Substitutions in an antibody Fv modelled against the exodeoxyribonuclease 7 small subunit

The target is the small subunit of bacterial exodeoxyribonuclease 7, an enzyme that degrades single-stranded DNA. The site is largely helical, with a short connecting loop, and mixes leucines and isoleucines with charged and polar side chains. None of these binders has been made or assayed, so every structure and outcome is a prediction.

Target sequence: MKFEDGLKKLENIVKTLDDGKIPLDEALNLFKEGLALTKELSKRLDEIEKKVEILIKKEDDVIEKKPFLQEE

Starting Fv: VH: QVQLVQSGAEVKKPGSSVKVSCKASGYTSDLLLMHWVRQAPGQGLEWMGVISLGDGETDYNQRFKGRVTITADESTSTAYMELSSLRSEDTAVYYCARSLALIPYFFYWGQGTLVTVSS VL: DIVMTQTPLSLSVTPGQPASISCRSSRSLLDDFNMNDLHWYLQKPGQSPQLLIYKASFQNIGVPDRFSGSGSGTDFTLKISRVEAEDVGVYYCSQSLEYPPTFGQGTKLEIK

In silico complex, binder last:
């Protein structure tokens, strides 16, 4: 499904945790879910980055390559 | 810490109504959902419905539609479940249970309220 | 409604031995991000249910390490590596993928 929907869910998780108003026990569960979602999104991001690099290699034109995604 | 404290046990006659309260102490938020789940003697758990404490929207299990009314009083952090036209089969322990919209499982439960329907 | 089926419905275990409870759903509980909306509760005698495992495999705070959840899609397992006397009660699986949330029939665990 869409990467953007996952990112939106992660943003809502982070906002809820940052608000600091939810009880610790619920915050820990939400934090663990956020970590799992971050892992999945990072995996999909790496897959997208590899596809973009392949496409750039196939172009006849010289295109300045910038990773759209995070640098490692 | 979050606690869900329910009203005391009730004995009712068939055809009457019961209203069970559930007071939440501690944390409050527009993101809270209060659920009602019942358990007949020796039986499993059955979800009855939910209210959103943020906007008062409700959703009911179709098995109870028309007999169950769930309300909330935000100023007292209290949810109510009213079950009408009681039958002997409605004898059960009634639980309130809390979730967040982002955490759709029941992390906090009330102590339960025994409702006995007998002639 | 999503039907949740537990096996066995009753389990008698010698203290210190492992126990395993199966839960099957009528539809996949796997969401778009590889998370399963499957949860496990324990109801000890005379008590309210308490959350043990959420999202199939995440242990709730305060739950002993001997409890673990596994599985994906339609087939899920709760394992207790070493049953203790305090583990007596009824175990329920539950789904929260869609309304109405539904529960399995329960598995009663006893010490023999």
């Amino acid at each position: 499904m869409k990467f953007e929907d996952g990112l939106k869910k992660l943003e809502n998780i982070v906002k809820t945790l940052d608000d600091g108003k939810i009880p610790l026990d619920e915050a820990l569960n939400l934090f663990k879910e956020g970590l799992a979602l971050t892992k999945e999104l990072s995996k999909r991001l790496d897959e997208i980055e590899k596809k973009v690099e392949i496409l750039i290699k196939k172009e006849d034109d010289v295109i300045e390559k910038k990773p759209f995604l995070q640098e490692e | 810490q979050v606690q869900l404290v329910q009203s005391g046990a009730e004995v009712k006659k068939p055809g009457s109504s019961v209203k069970v309260s559930c007071k939440a102490s501690g944390y409050t938020s527009d993101l809270l959902l209060m659920h009602w789940v019942r358990q007949a003697p020796g039986q499993g758990l059955e979800w009855m419905g939910v209210i959103s404490l943020g906007d008062g929207e409700t959703d009911y299990n179709q098995r109870f539609k028309g007999r169950v009314t769930i309300t909330a009083d935000e100023s007292t952090s209290t949810a109510y479940m009213e079950l009408s036209s009681l039958r002997s089969e409605d004898t059960a322990v009634y639980y309130c249970a809390r979730s967040l919209a982002l955490i759709p499982y029941f992390f906090y439960w009330g102590q339960g309220t025994l409702v006995t329907v007998s002639s | 409604d999503i039907v949740m089926t537990q096996t066995p419905l009753s389990l008698s275990v010698t203290p210190g031995q492992p126990a395993s409870i199966s839960c099957r759903s009528s539809r996949s509980l796997l969401d778009d991000f590889n998370m399963n909306d499957l949860h496990w509760y324990l109801q000890k005698p005379g008590q309210s249910p308490q959350l043990l495992i959420y999202k199939a495999s995440f242990q709730n705070i305060g739950v002993p390490d001997r409890f673990s959840g596994s599985g994906s899609g339609t087939d899920f397992t709760l394992k207790i590596s070493r049953v203790e006397a305090e583990d007596v009660g009824v175990y329920y699986c539950s789904q929260s993928l869609e309304y109405p949330p539904t529960f399995g029939q329960g598995t009663k665990l006893e010490i023999k």

Binder residues are marked HC (heavy chain) or LC (light chain), and unmarked residues belong to the target. Numbering is sequential along each chain and follows no antibody scheme. Each variant is built on and compared with the incumbent, the best design up to that point.

Variant 1 changes HC tyrosine 27 to leucine in CDR-H1 and LC asparagine 60 to serine in CDR-L2. Neither original residue has assignable contacts, because the starting Fv cannot be placed reliably on the target. The variant ranks about level with the start and is not kept. Its placement is also uncertain.

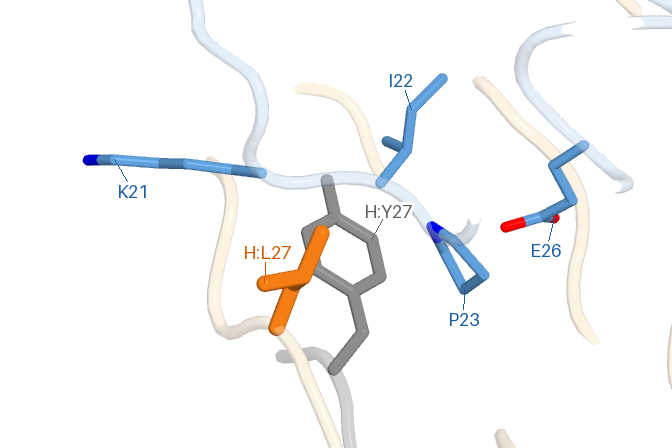
HC tyrosine 27 (old side chain, gray) to leucine (new, orange), with target Lys21, Ile22, Pro23 and Glu26 (blue). Only one of the repeated predictions is pictured each time, with dashes for its possible hydrogen bonds; a bond that most other predictions lack is treated as absent in the text.

Variant 2 changes LC tyrosine 54 to phenylalanine in the framework beside CDR-L2, where the tyrosine's contacts are likewise undefined. It ranks higher and becomes the incumbent. The Fv now takes a defined position, with LC Phe54 against Asn29, Lys32 and Glu33. Removing the hydroxyl may let the ring lie along this helix without the cost of burying a polar group.

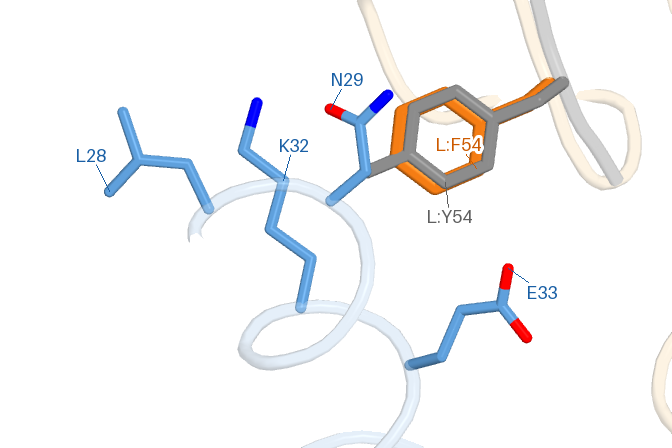
LC tyrosine 54 to phenylalanine, with target Leu28, Asn29, Lys32 and Glu33.

Variant 3 changes LC leucine 30 to isoleucine, at a CDR-L1 position with no persistent target contact. The ranking is essentially unchanged, and the incumbent stays. Isoleucine also fails to engage the target, which probably explains the indifference, although elsewhere HC Leu102 gains contact with target Leu30.

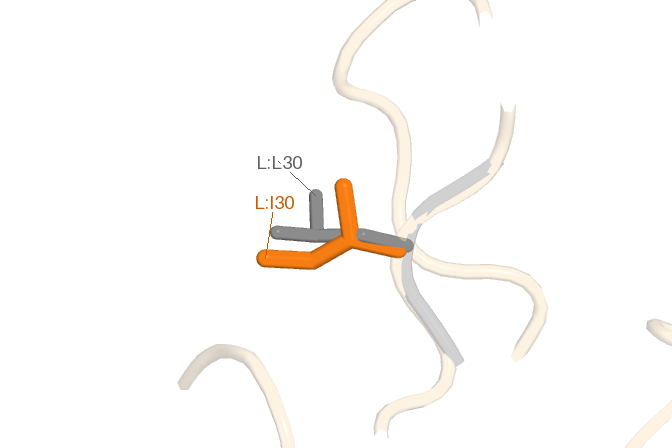
LC leucine 30 to isoleucine, with no target residue near enough to show.

In variant 4, the substitution is HC leucine 102 to phenylalanine in CDR-H3, where the leucine rests on Asn12 and Ile13. The two designs rank alike, and leucine is retained. The ring keeps both contacts and reaches Leu30, as does HC Leu100, but HC Leu31 leaves Thr16. These gains and losses may offset each other.

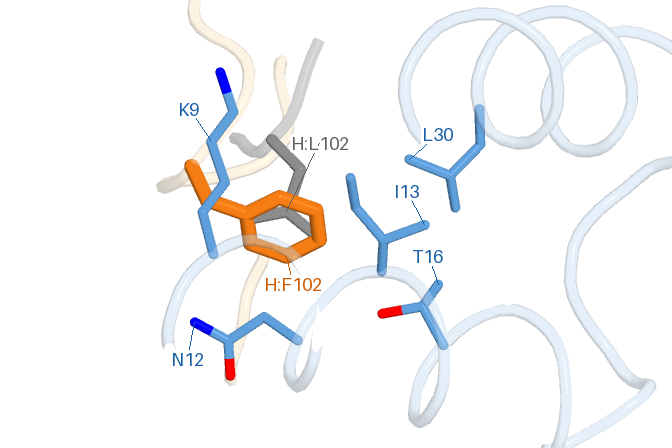
HC leucine 102 to phenylalanine, with target Asn12, Ile13, Thr16 and Leu30.

Variant 5 changes LC phenylalanine 58 to valine in CDR-L2, replacing a ring that only grazes Lys32 and Ala36. It ranks lower and is discarded. The Fv no longer has a reliable placement, an effect that such light contacts do not readily explain.

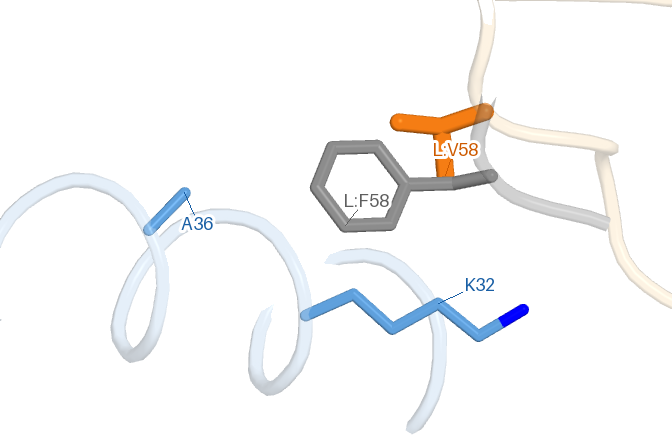
LC phenylalanine 58 to valine, with target Lys32 and Ala36.

Variant 6 changes LC asparagine 60 to aspartate, where the asparagine forms a hydrogen bond with Asn29. The result ranks lower, so asparagine stays. The modelled complex becomes uncertain. Aspartate lacks the amide's hydrogen-bond donor and brings negative charge toward an acidic stretch of the target, and either could be responsible.

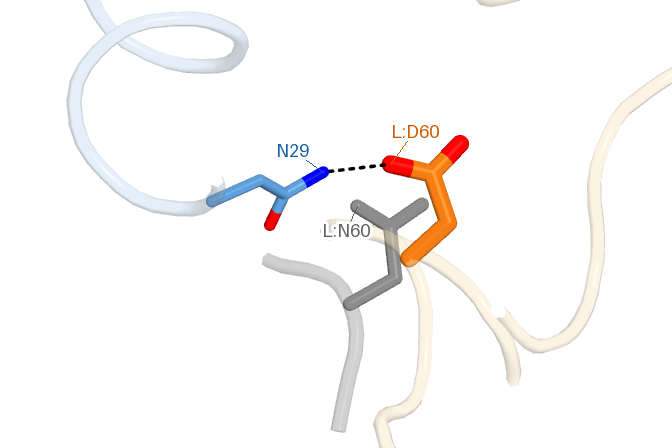
LC asparagine 60 to aspartate, with target Asn29.

Variant 7 changes HC leucine 100 to arginine, at a CDR-H3 position lying against Ile22 and Glu26. It ranks about even with the incumbent and is not adopted. Arginine keeps the Ile22 contact and forms a salt bridge with Glu26, while LC Asp31 pairs with Lys9 and HC Tyr108 hydrogen-bonds to Glu26. Losses elsewhere, including the hydrogen bond from LC Asn34 to Glu40 and packing on Thr16 and Glu33, may cancel the benefit.

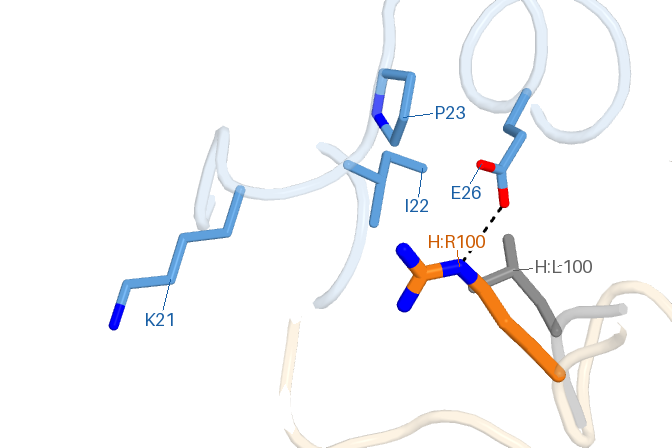
HC leucine 100 to arginine, with target Lys21, Ile22, Pro23 and Glu26.

Variant 8 combines HC tyrosine 27 to histidine with HC tyrosine 105 to isoleucine. The first tyrosine covers loop residues Lys21, Ile22 and Pro23, and the second, in CDR-H3, hydrogen-bonds to Glu33. This pair ranks far lower and is rejected. No dependable binding position is predicted. Isoleucine cannot supply the bond to Glu33, a plausible cause, but the effects of the two substitutions cannot be separated.

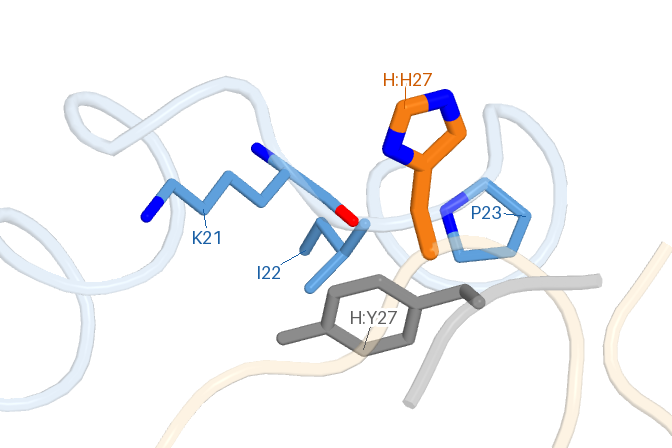
HC tyrosine 27 to histidine, with target Lys21, Ile22 and Pro23.

Variant 9 changes LC asparagine 60 to glutamine, again replacing the hydrogen-bond partner of Asn29. It ranks higher and takes over as incumbent. Glutamine preserves the bond, and new packing appears between HC Leu102 and Leu30 and between HC Tyr105 and Glu33. Together with the aspartate result, this suggests that a neutral amide suits the position, and that extra reach may let the Fv settle more comfortably.

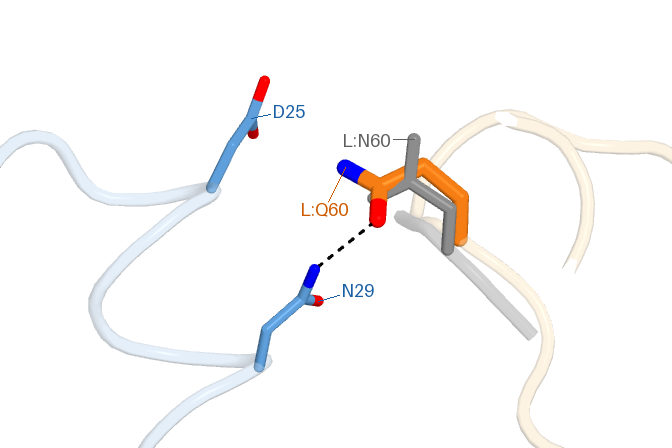
LC asparagine 60 to glutamine, with target Asp25 and Asn29.

Variant 10 applies LC phenylalanine 58 to valine to the new incumbent, in which the ring lies against Lys32. Once more it ranks lower, and phenylalanine remains. Valine scarcely reaches Lys32, and LC Asn34 loses its packing against Glu40. The short, branched side chain probably cannot cover the aliphatic part of the lysine as the ring does.

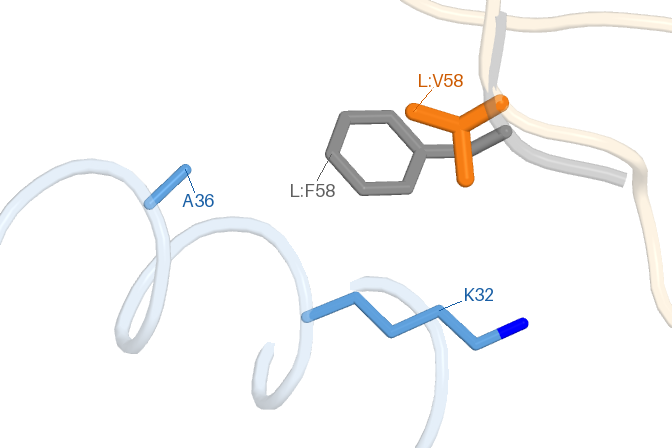
LC phenylalanine 58 to valine, beside target Lys32 and Ala36.

Variant 11 makes two CDR-H1 substitutions, HC tyrosine 27 to leucine and HC leucine 31 to glutamine. The tyrosine contacts Lys21, Ile22 and Pro23, and the leucine contacts Thr16. The combination ranks higher, and both are carried forward. In this model HC Leu27 touches only Lys21, HC Gln31 keeps the Thr16 contact and adds a hydrogen bond to it, and HC Tyr108 reaches Asp25. An amide may suit the partly polar threonine better than leucine does, but neither substitution is tested alone, so neither can take the credit.

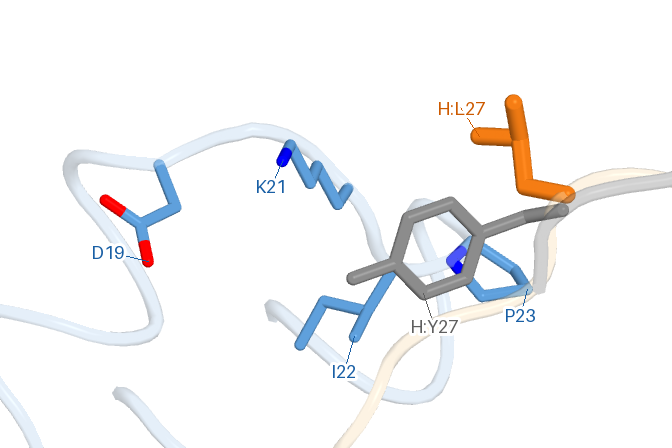
HC tyrosine 27 to leucine, with target Asp19, Lys21, Ile22 and Pro23.

Variant 12 changes HC phenylalanine 107 to isoleucine in CDR-H3, where the ring sits against Glu26 and Asn29. Isoleucine ranks higher, giving a new incumbent. It packs against Asp25 and Glu26, and LC Phe33 gains contact with Lys9, while other CDR-H3 residues give up packing on Ile22, Leu30 and Glu33. A smaller hydrophobic group may fit the start of this helix better, although the mixed contact changes do not settle the cause.

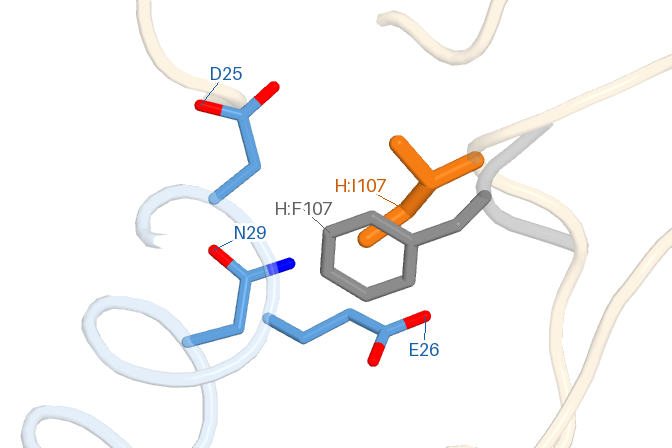
HC phenylalanine 107 to isoleucine, with target Asp25, Glu26 and Asn29.

Variant 13 changes HC arginine 98 to methionine at the base of CDR-H3, where arginine forms a salt bridge with Glu26. It ranks lower and is dropped. Methionine only brushes Glu26, and LC Ile61 loses Asp25. Renewed CDR-H3 packing on Ile22 and Leu30 apparently cannot make up for the missing charge pair.

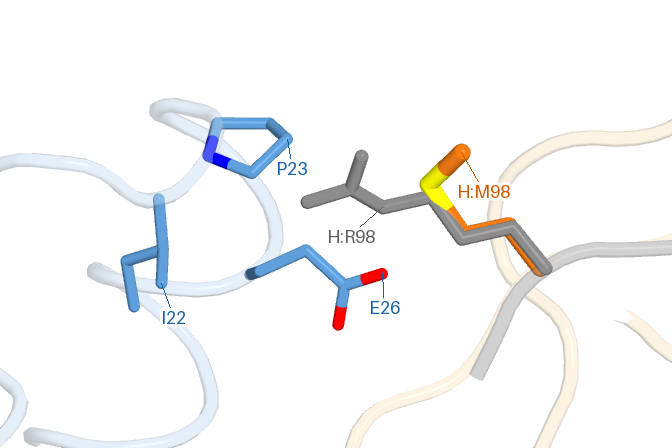
HC arginine 98 to methionine, with target Ile22, Pro23 and Glu26.

In variant 14, the substitution is LC lysine 55 to tyrosine in CDR-L2. The lysine packs against Glu33 and forms a salt bridge with it, but also lies near the positive Lys9. The ranking hardly moves, and lysine is kept. Tyrosine retains the packing without the salt bridge, while HC Tyr105 loses its hydrogen bond to Glu33, LC Phe54 leaves Glu33 and LC Phe58 leaves Lys32. Relief of the repulsion from Lys9 may balance these losses.

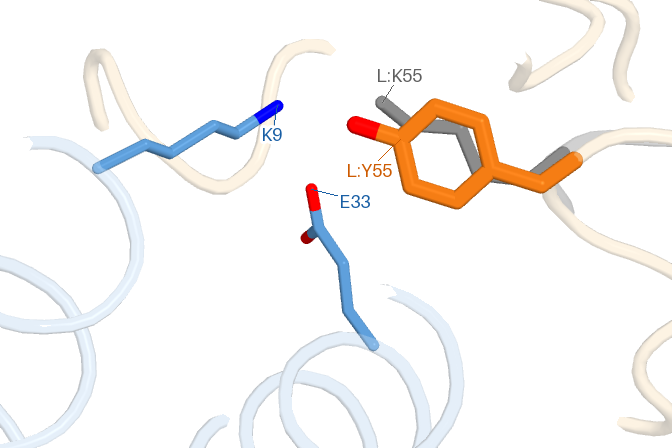
LC lysine 55 to tyrosine, with target Lys9 and Glu33.

Variant 15 changes LC phenylalanine 33 to asparagine in CDR-L1, where the ring spans Met1, Asp5, Gly6, Lys9 and Leu37. The variant ranks lower and is set aside. Asparagine keeps only the Leu37 contact. LC Asp31 gains a salt bridge with Lys9 and LC Met35 reaches Glu33, but these seem a poor exchange for broad aromatic packing across two helices.

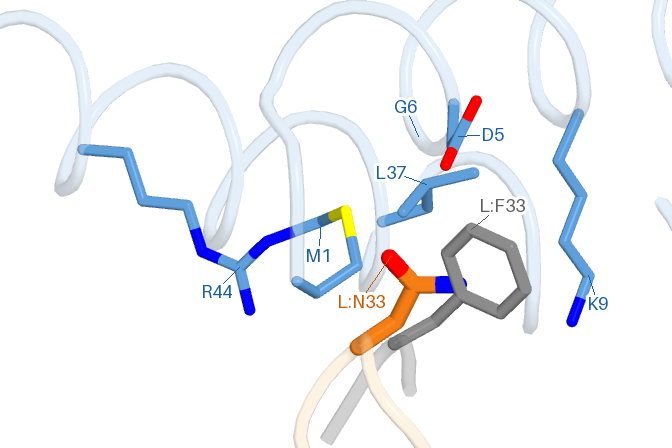
LC phenylalanine 33 to asparagine, with target Met1, Asp5, Gly6, Lys9 and Leu37.

Variant 16 changes HC isoleucine 107 to aspartate, at the position resting on Asp25 and Glu26. It ranks far lower, leaving the incumbent in place. The Fv can no longer be positioned with confidence, most likely because the new carboxylate would face two acidic side chains.

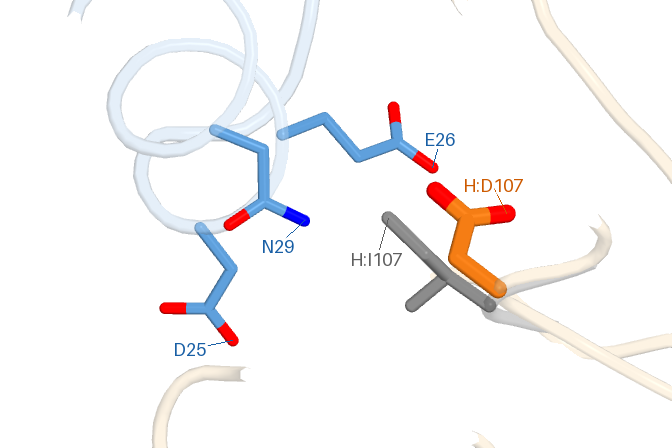
HC isoleucine 107 to aspartate, with target Asp25, Glu26 and Asn29.

Variant 17 changes HC isoleucine 103 to aspartate in CDR-H3, where isoleucine contacts Glu26 and Leu30. This design also ranks far lower and is not retained. Aspartate gives up both contacts and sits near the like-charged Glu33, which loses its salt bridge with LC Lys55. LC Ile61 also leaves Leu28. Repulsion and lost hydrophobic contact probably outweigh the packing gained elsewhere on Ile22 and Glu33.

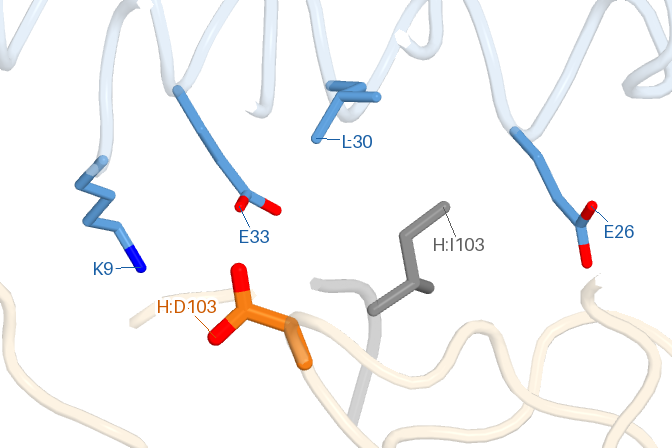
HC isoleucine 103 to aspartate, with target Lys9, Glu26, Leu30 and Glu33.

The best design overall is variant 12, which differs from the start by HC Leu27, HC Gln31, HC Ile107, LC Phe54 and LC Gln60. It ranks far higher than the starting Fv, and its interface is predicted with moderate confidence.

Final Fv: VH: QVQLVQSGAEVKKPGSSVKVSCKASGLTSDQLLMHWVRQAPGQGLEWMGVISLGDGETDYNQRFKGRVTITADESTSTAYMELSSLRSEDTAVYYCARSLALIPYFIYWGQGTLVTVSS VL: DIVMTQTPLSLSVTPGQPASISCRSSRSLLDDFNMNDLHWYLQKPGQSPQLLIFKASFQQIGVPDRFSGSGSGTDFTLKISRVEAEDVGVYYCSQSLEYPPTFGQGTKLEIK

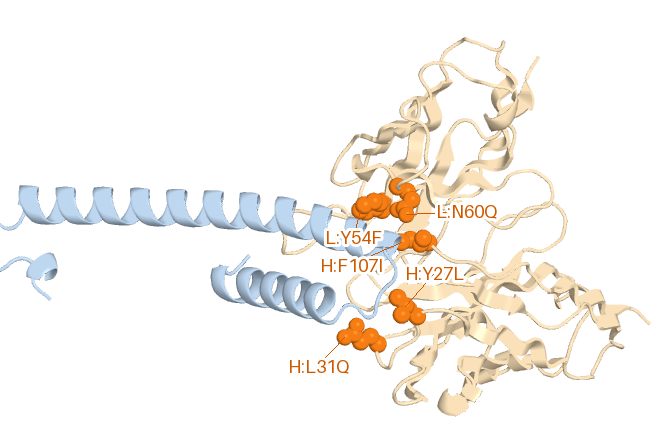
The final complex, with the target in pale blue, the binder in pale orange and side chains that differ from the start as orange spheres.

The predictions favor an interface carried by CDR-H3 and CDR-L2 along the target helix from Asp25 to Glu33. In the heavy chain, they prefer a positive charge at HC 98 to pair with Glu26, and aliphatic side chains at HC 103 and HC 107 to cover Asp25, Glu26 and Leu30. HC Tyr105 hydrogen-bonds to Asn29 and Glu33, although its contribution is never isolated. HC Leu27 and HC Gln31 are supported only as a pair, and in the final model the leucine covers Lys21, Ile22 and Pro23.

In the light chain, the predictions favor phenylalanine at LC 33, LC 54 and LC 58, for packing around Leu37, Asn29 and Lys32 respectively, and a long neutral amide at LC 60 for the hydrogen bond to Asn29. Larger side chains at HC 100 and HC 102 add contacts without a clear predicted benefit. The changes to avoid are replacing the rings at LC 33 or LC 58 with small side chains, removing the charge at HC 98, and placing aspartate against this acidic helix, whether at LC 60 or, most of all, at HC 103 or HC 107.